Editing a nanobody against a Maricaulis hemerythrin domain

The binder covers a helical surface of a hemerythrin HHE cation binding domain-containing protein from Maricaulis, where acidic side chains lie among hydrophobic ones. All structures and binding outcomes here are computed, with no experiment behind them.

Target sequence: MFQDVDAFDHDEQALFSALDTALQDGLASPTGRSAYHRAMAALDQLVEDREERLYSPLAADPLTRDYISRLDGQIHGVSGRIDILRTHIELGLMSASENHADLDASLLRLVRQLRARFRREAVLIPVYAGWLDRSANLTEAAL

Starting nanobody: DVQLQASGGGSVQAGGSLRLSCVASQNISYSSRQGWYRQVPGSQRERVALIRVINITHAGSVEGRFTISRDNAKNSIYLQMNNLKPEDSAVYYCRALWLLAYWGQGTQVTVSS

Here is the predicted structure of the unmutated complex.
């Protein structure tokens, strides 16, 4: 139960550690590019894992589903900006003629958007913990 | 809030082609993950093709035959299905992911031998 909450926080910290390495080393360098690609793979997995294990259960629960729906609506704009920035960076990394200063600027903006996204999602961790407690109590009562 | 409408299914002979379309009610440009899934009655829904930013992943059983694409101006994703086989018969669903996953209602694909 608490291990799932700790795993979500650990995965988020791993994502931003890789992003910080990519910013520090720059996308012109192999280590910067490698760190960027590690970060994007971690992001893709984290978003899928959170939808399955955190968000979908809360959206199915009558006590929390309106709250989840409003948060989802708030995320749509940020998600669009994130995807535009990822597209720009990744297409630029495939081009031999791309200006790496522009890609590094886009990476900084991407990191800012990702921090904004995960700050909005962080309020769900206590809500999830409450959901776990209610689910455990209902199961014991039925026995 | 976000509604997805899948279409383009139908009946076709083995070796034929179909193009599925999925139109969203809101801008889905570059949601975290978009894709196509399929389900045969009595089985779990299986992943067919995914698109994230510029990365494309296909299930091994459809690799080389199916192509996913996206048109952001039309809020649409597509699945081009070539060299169809009877085992491709299923209900095909489109999906877009932000915080929550949004699913289309599905479109039936039937491939006769």
């Amino acid at each position: 139960m608490f291990q799932d909450v700790d795993a979500f926080d650990h995965d988020e910290q791993a994502l931003f550690s890789a992003l910080d390495t990519a910013l520090q080393d720059g996308l012109a360098s192999p280590t910067g590019r490698s760190a960027y690609h590690r970060a994007m793979a971690a992001l893709d997995q984290l978003v899928e894992d959170r939808e399955e294990r955190l968000y979908s259960p809360l959206a199915a629960d009558p006590l929390t589903r309106d709250y989840i729906s409003r948060l989802d609506g708030q995320i749509h704009g940020v998600s669009g900006r994130i995807d535009i920035l990822r597209t720009h960076i990744e297409l630029g990394l495939m081009s031999a003629s791309e200006n790496h200063a522009d890609l590094d600027a886009s990476l900084l903006r991407l990191v800012r958007q990702l921090r904004a996204r995960f700050r909005r999602e962080a309020v769900l961790i206590p809500v999830y913990a409450g959901w776990l407690d209610r689910s455990a109590n209902l199961t014991e009562a039925a026995l | 809030d976000v509604q997805l409408q899948a279409s383009g299914g139908g009946s076709v002979q083995a070796g034929g082609s179909l193009r599925l379309s999925c139109v969203a009610s809101q801008n889905i440009s570059y949601s975290s993950r978009q894709g196509w899934y399929r389900q045969v009655p009595g089985s779990q829904r299986e992943r067919v093709a995914l698109i994230r930013v510029i990365n494309i992943t296909h299930a091994g059983s459809v690799e080389g035959r199916f192509t996913i694409s996206r048109d952001n101006a039309k809020n649409s994703i597509y699945l081009q299905m070539n060299n169809l086989k009877p085992e491709d018969s299923a209900v095909y669903y489109c999906r877009a992911l932000w915080l929550l996953a949004y699913w289309g209602q599905g479109t039936q694909v039937t491939v006769s031998s």

Numbering runs sequentially along each chain, without an antibody scheme. Each mutant is compared with the parent sequence, meaning the best design so far. Edited residues belong to the binder, and the partners they touch belong to the target.

The first mutant is Leu99Tyr, in CDR3. The leucine lies against target Tyr55, Leu71, Asp72 and Glu121, and its backbone hydrogen-bonds to Asp72. The verdict: probably a much worse binder. No reliable complex emerges, perhaps because the ring is too bulky for this site.

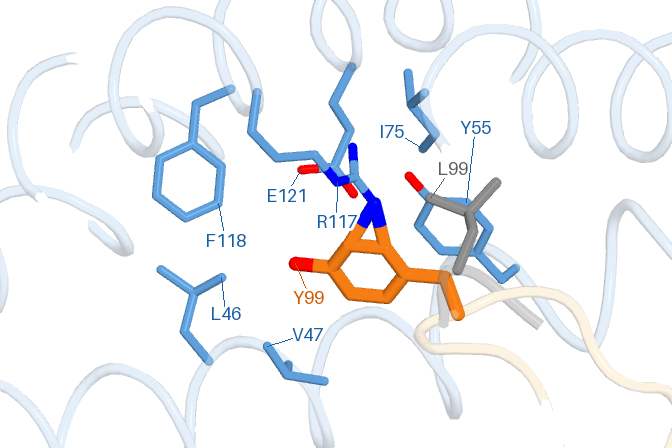
Leu99Tyr near Tyr55, Ile75 and Glu121, with the old side chain gray, the new one orange and target residues blue. In every panel, a dashed line is a polar contact in that particular model; a bond that most other predictions lack is treated as absent in the text.

Tyr30His changes a CDR1 residue resting on target Ile84. Against the target, this mutant is a predicted improvement on the parent sequence. Histidine sits on Gly80 instead, where a smaller ring may fit closer to the helix. The edit is carried forward.

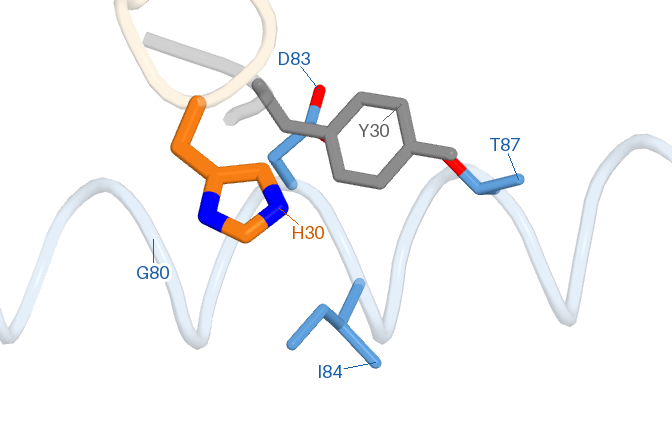
Tyr30His near target Gly80 and Ile84.

Leu99Arg returns to the CDR3 leucine, whose partners now include target Ile75. The edit probably leaves the nanobody binding far less tightly. The model finds no convincing placement, suggesting that a long, charged side chain suits this partly hydrophobic site poorly, despite the acids nearby.

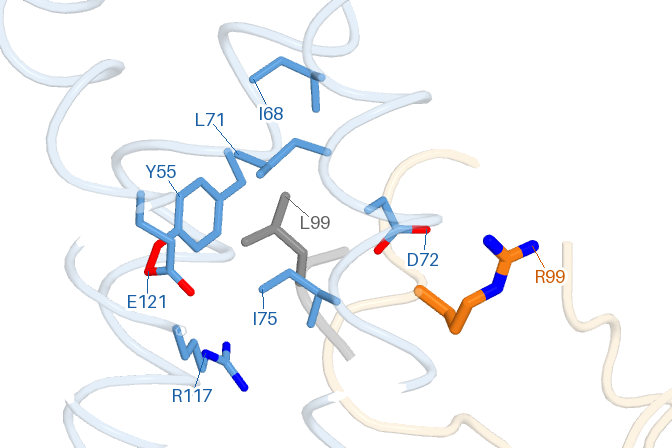
Leu99Arg, overlaid on the parent's pose, near target Tyr55, Asp72 and Ile75.

Tyr102Leu replaces a CDR3 tyrosine that both leans on and hydrogen-bonds to target Asp72. As a result, predicted affinity falls sharply. The binding mode becomes uncertain, plausibly because leucine has neither the ring nor the hydroxyl.

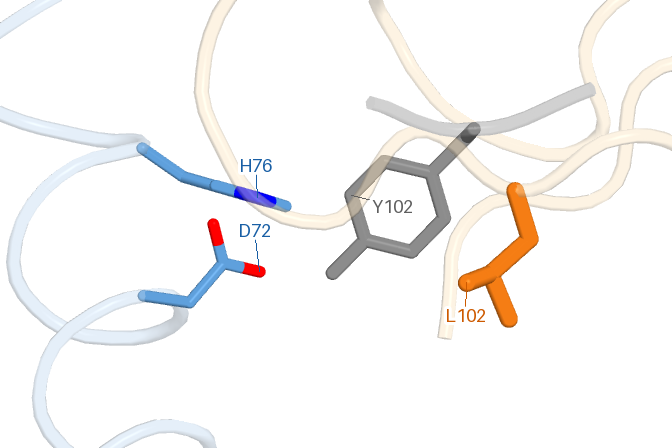
Tyr102Leu, overlaid on the parent's pose, near target Asp72 and His76.

Ile54Tyr alters a CDR2 residue touching target Glu90 and Met94. Put simply, the binder is expected to stick much as before. Tyrosine only grazes Leu91, so the isoleucine's contacts seem to matter little. The parent sequence stays.

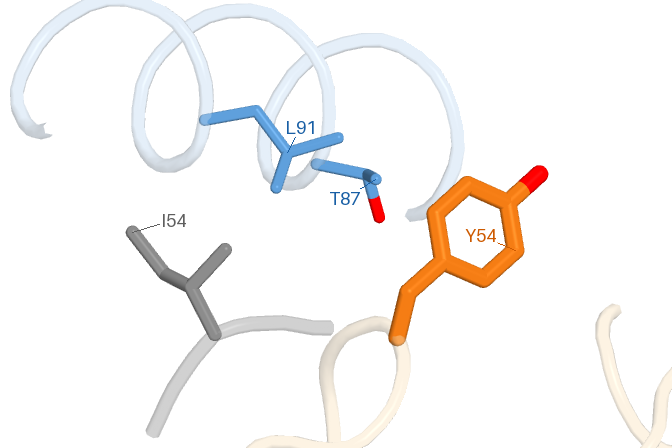
Ile54Tyr near target Thr87 and Leu91, with the parent overlaid on the new pose.

Ser29Thr+Ile54Thr changes the same isoleucine along with a CDR1 serine that brushes target Asp83. This is probably a neutral change. Thr29 still skims Asp83, and Thr54 lightly meets Asp83 and Thr87. Both positions look peripheral, and neither edit is kept.

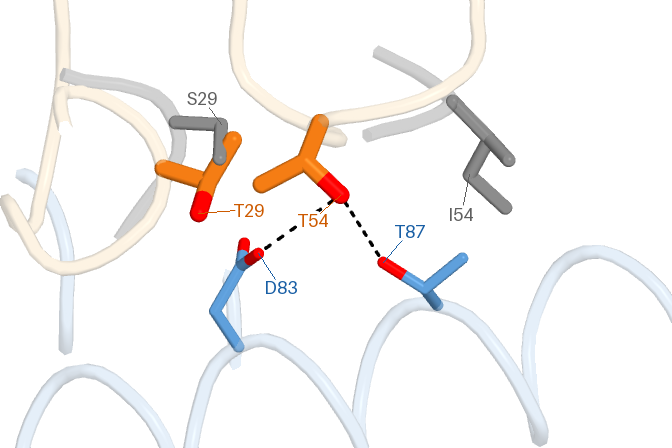
Ser29Thr+Ile54Thr near target Asp83 and Thr87, with the parent overlaid on the new pose.

Ala101Phe enlarges a CDR3 residue lying against target Glu51. The prediction is a large regression from the parent sequence. No dependable complex forms in the model, and the likely reason is that a phenyl ring cannot fit where a methyl group does.

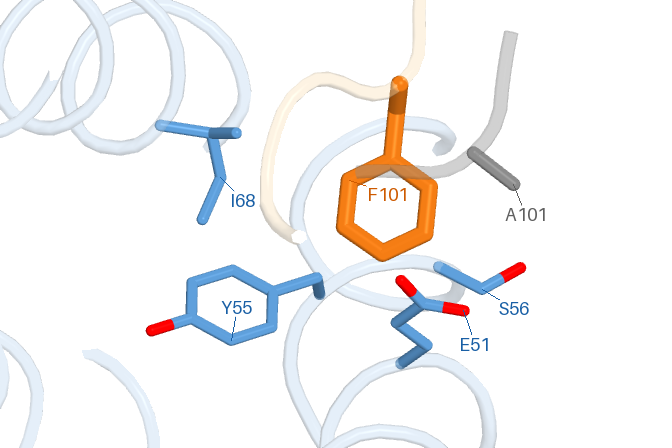
Ala101Phe near target Glu51, Tyr55 and Ser56.

Tyr102Asn puts a small amide in place of the tyrosine bonded to target Asp72. The mutant probably binds much less tightly, and its position on the target is unresolved. Asparagine can donate hydrogen bonds, so with the leucine result this suggests that tyrosine's reach or ring matters, beyond polarity alone.

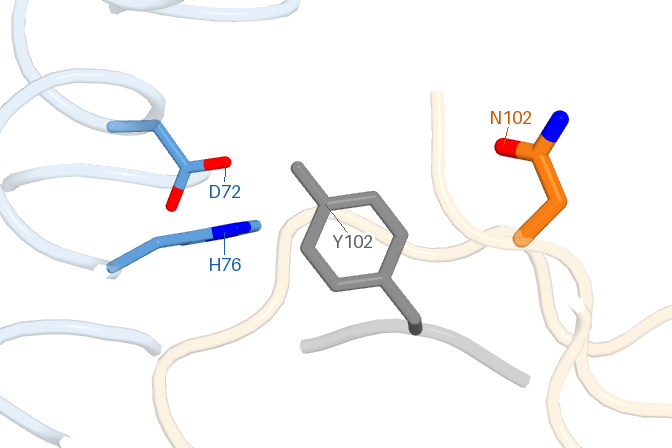
Tyr102Asn, overlaid on the parent's pose, near target Asp72 and His76.

Ser29Arg+Leu100Gly edits the serine beside target Asp83 and a CDR3 leucine that contacts Tyr55, Ala59, Ile68 and Asp72, with a backbone hydrogen bond to Asp72. Computed affinity drops steeply as a result, and no credible pose remains. Glycine removes hydrophobic packing and may loosen the loop, though the arginine could share the blame.

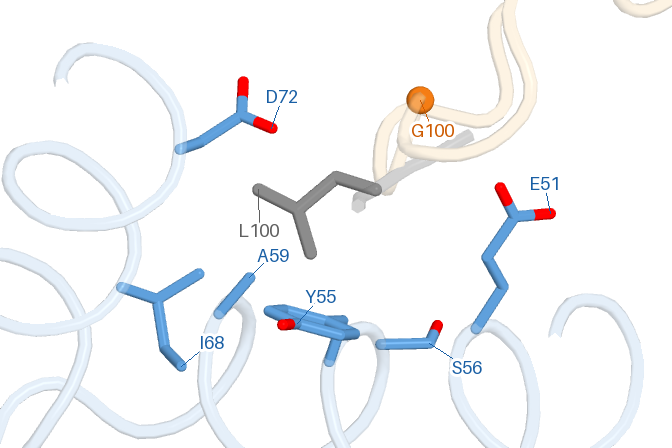
The Leu100Gly edit near target Tyr55, Ala59, Ile68 and Asp72.

Leu99Glu places an acid where leucine nestles among target Tyr55, Leu71, Asp72, Ile75 and Glu121. In short, the binder is predicted to stick far less tightly. It finds no settled position, plausibly because a carboxylate is costly to bury and is repelled by Asp72 and Glu121.

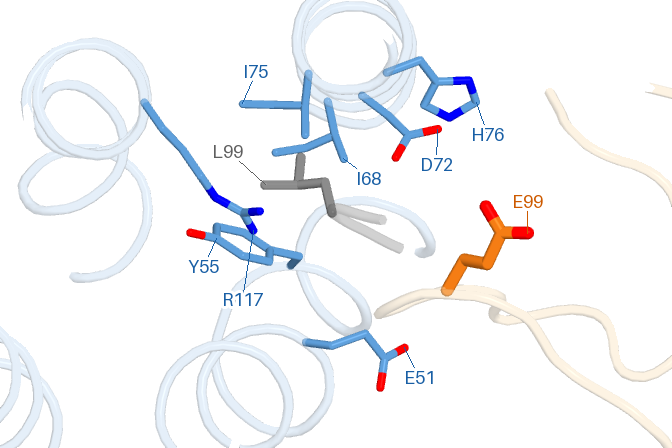
Leu99Glu, overlaid on the parent's pose, near target Tyr55, Asp72 and Ile75.

Leu97Val shortens a CDR3 side chain spanning target Val47, Glu48 and Glu51. This is probably a worse binder. Valine keeps only Glu51, apparently lacking the reach for the others. Binder Arg33 and Arg52 gain salt bridges to Glu51 and Glu48 respectively. However, binder Arg95 loses its bridge to Glu48, Arg33 leaves Asp44, and Ser32 loses a hydrogen bond to target Arg117.

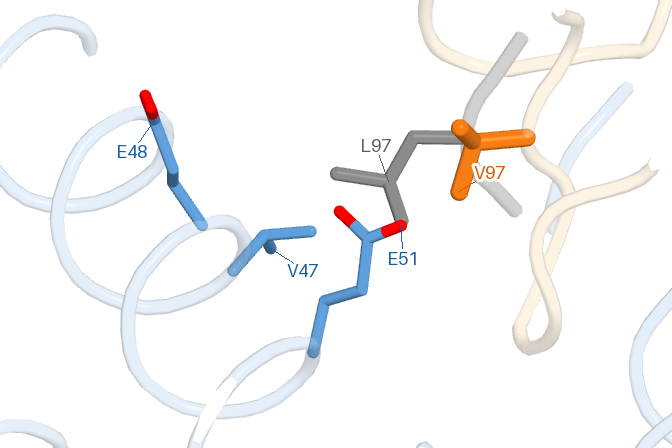
Leu97Val near target Val47, Glu48 and Glu51.

Arg33Thr+Leu100Phe replaces a CDR1 arginine that touches target Asp44 and pairs with Glu48, together with the leucine on Tyr55, Ala59, Ile68 and Asp72. The modelled result is a major step back from the parent sequence. No trustworthy complex appears. Phenylalanine may crowd the leucine's site, or threonine may fall short of Glu48; this mutant cannot separate the two.

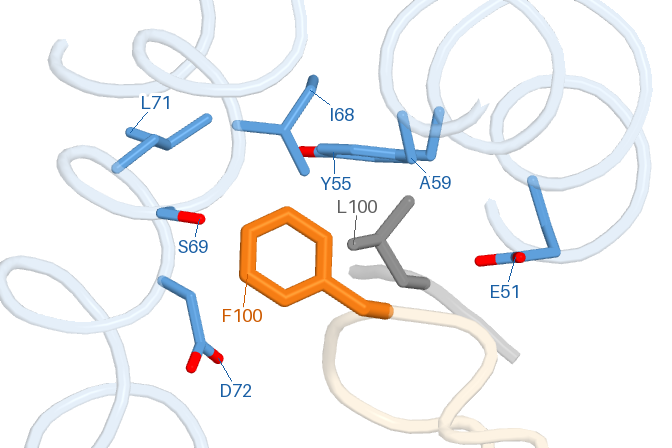
The Leu100Phe edit near target Tyr55, Ala59, Ile68 and Asp72.

Leu100Val+Ala101Pro changes that same leucine and the alanine against target Glu51. The pair probably leaves the nanobody binding far more weakly, with no well-defined pose. A beta-branched residue followed by proline could distort the backbone that bonds to Asp72, but neither edit is tested alone.

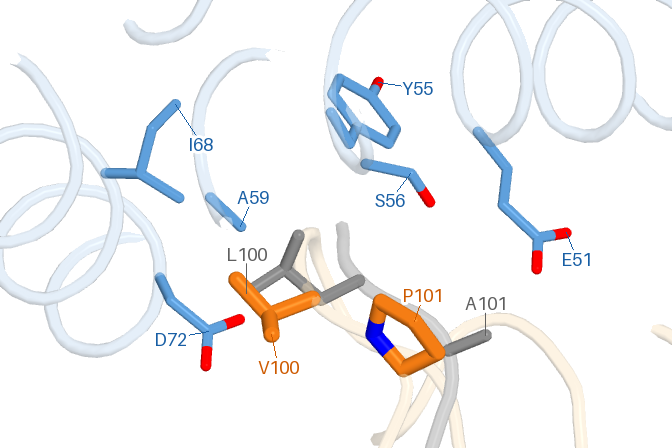
Leu100Val+Ala101Pro near target Glu51, Tyr55 and Asp72.

Arg33Gln removes the charge from the residue that touches target Asp44 and forms a salt bridge with Glu48. With this edit, predicted affinity rises greatly. Glutamine hydrogen-bonds to Glu48, binder Arg47 gains a salt bridge to that same acid, and binder His30 makes a backbone hydrogen bond to target Ser79. The bond from binder Ser32 to target Arg117 is lost. With binder Arg52 and Arg95 already serving this acidic patch, a neutral amide may relieve crowding among positive charges. This mutant becomes the parent sequence.

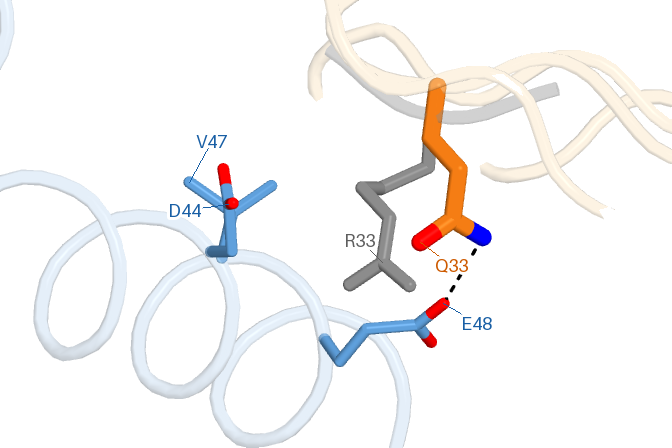
Arg33Gln near target Asp44, Val47 and Glu48.

Leu99Val trims the leucine lodged against target Tyr55, Leu71, Asp72, Ile75 and Glu121. Put simply, the binder is expected to stick less tightly. Valine retains Tyr55, Asp72, Ile75 and the backbone hydrogen bond, but loses Leu71 and Glu121. Unlike tyrosine, arginine and glutamate, it preserves a defined pose, so the site seems to prefer an aliphatic side chain of leucine's length.

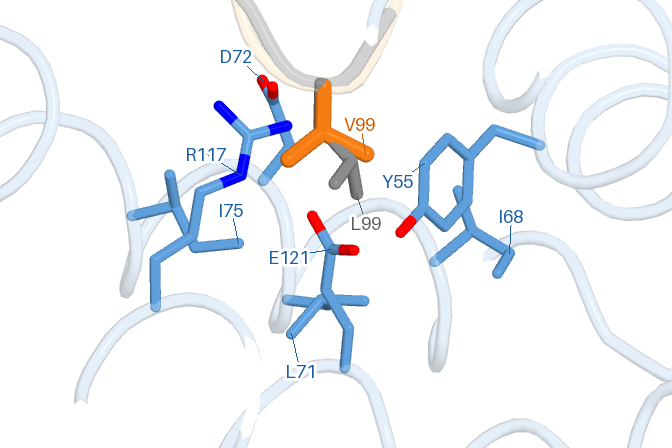
Leu99Val near target Tyr55, Leu71, Ile75 and Glu121.

Ser32His+Val53Ala changes a CDR1 serine in light contact with target Val47, Ser79 and Arg117, and a CDR2 valine on Arg86 and Thr87. This is probably a better binder. His32 lies against Leu43, Asp44 and Val47 and hydrogen-bonds to Asp44, while Ala53 keeps only Arg86. Binder Ile54 picks up Thr87, and binder Asn55 bonds to Glu90. Target Ile68 passes from binder Leu100 to Leu99, and the salt bridge from binder Arg47 to Glu48 disappears. Histidine may fill unused space while alanine lets CDR2 settle, but neither can be credited alone. Both edits are kept.

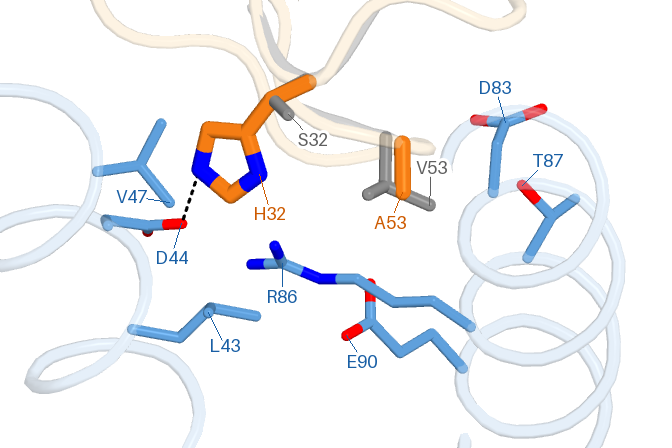
Ser32His+Val53Ala near target Leu43, Asp44, Val47 and Arg86.

Ile54Val shortens the isoleucine, now lying on target Thr87, Glu90 and Leu91. The prediction shows essentially no change from the parent sequence, which stays. Valine keeps Thr87 and Leu91 and gives up Glu90, again suggesting a tolerant position.

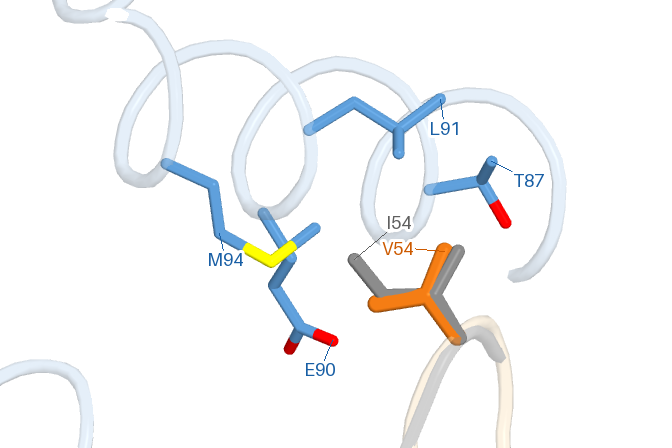
Ile54Val near target Thr87, Glu90 and Leu91.

Ser29Tyr puts a large ring in place of the serine at the edge of target Asp83. The mutant probably binds about as tightly as before. Tyrosine also only brushes Asp83, so its extra bulk presumably stays in solvent. The edit is not kept.

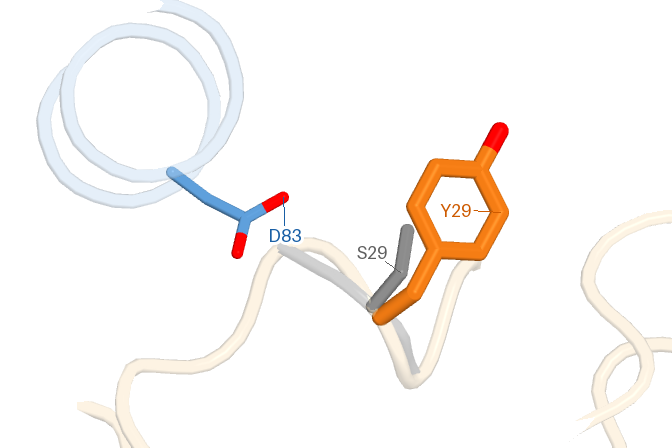
Ser29Tyr near target Asp83.

The best design overall is Tyr30His+Ser32His+Arg33Gln+Val53Ala. It is predicted to bind far better than the starting nanobody, with a confidently modelled interface.

Final sequence: DVQLQASGGGSVQAGGSLRLSCVASQNISHSHQQGWYRQVPGSQRERVALIRAINITHAGSVEGRFTISRDNAKNSIYLQMNNLKPEDSAVYYCRALWLLAYWGQGTQVTVSS

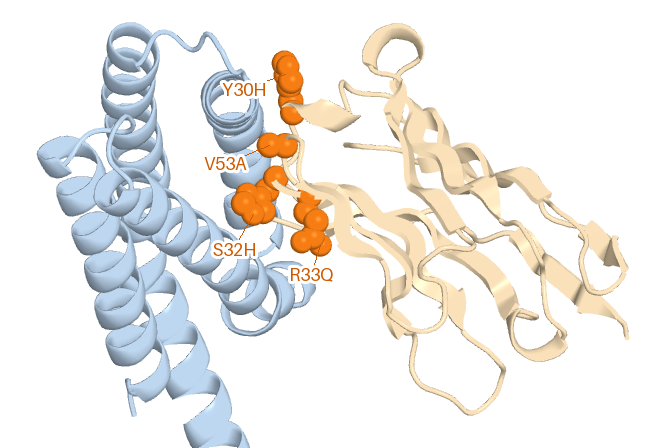
The final complex, with the target pale blue, the binder pale orange and the changed side chains as orange spheres.

The predictions favor an intact CDR3 as the core of the interface. They prefer leucine at binder position 97, across target Val47, Glu48 and Glu51, and at 99, among target Tyr55, Leu71 and Ile75. They also favor small Ala101 against target Glu51 and Tyr102 on target Asp72, which receives backbone hydrogen bonds from binder Leu99 and Leu100. Leu100 looks worth keeping, although it is only ever changed alongside another residue.

Around that core, the predictions favor compact, polar CDR1 side chains: His30 over target Gly80, Gln33 bonded to target Glu48, and His32 beside target Asp44, the last supported only together with Ala53. Binder Arg52 and Arg95 supply the salt bridges, though neither is tested. Binder positions 29 and 54 accept several side chains without gain. The things to avoid are charge or an aromatic ring at 99, shortening 97 or 99, bulk at 101, a smaller side chain at 102, and assuming that an acidic surface always rewards another arginine.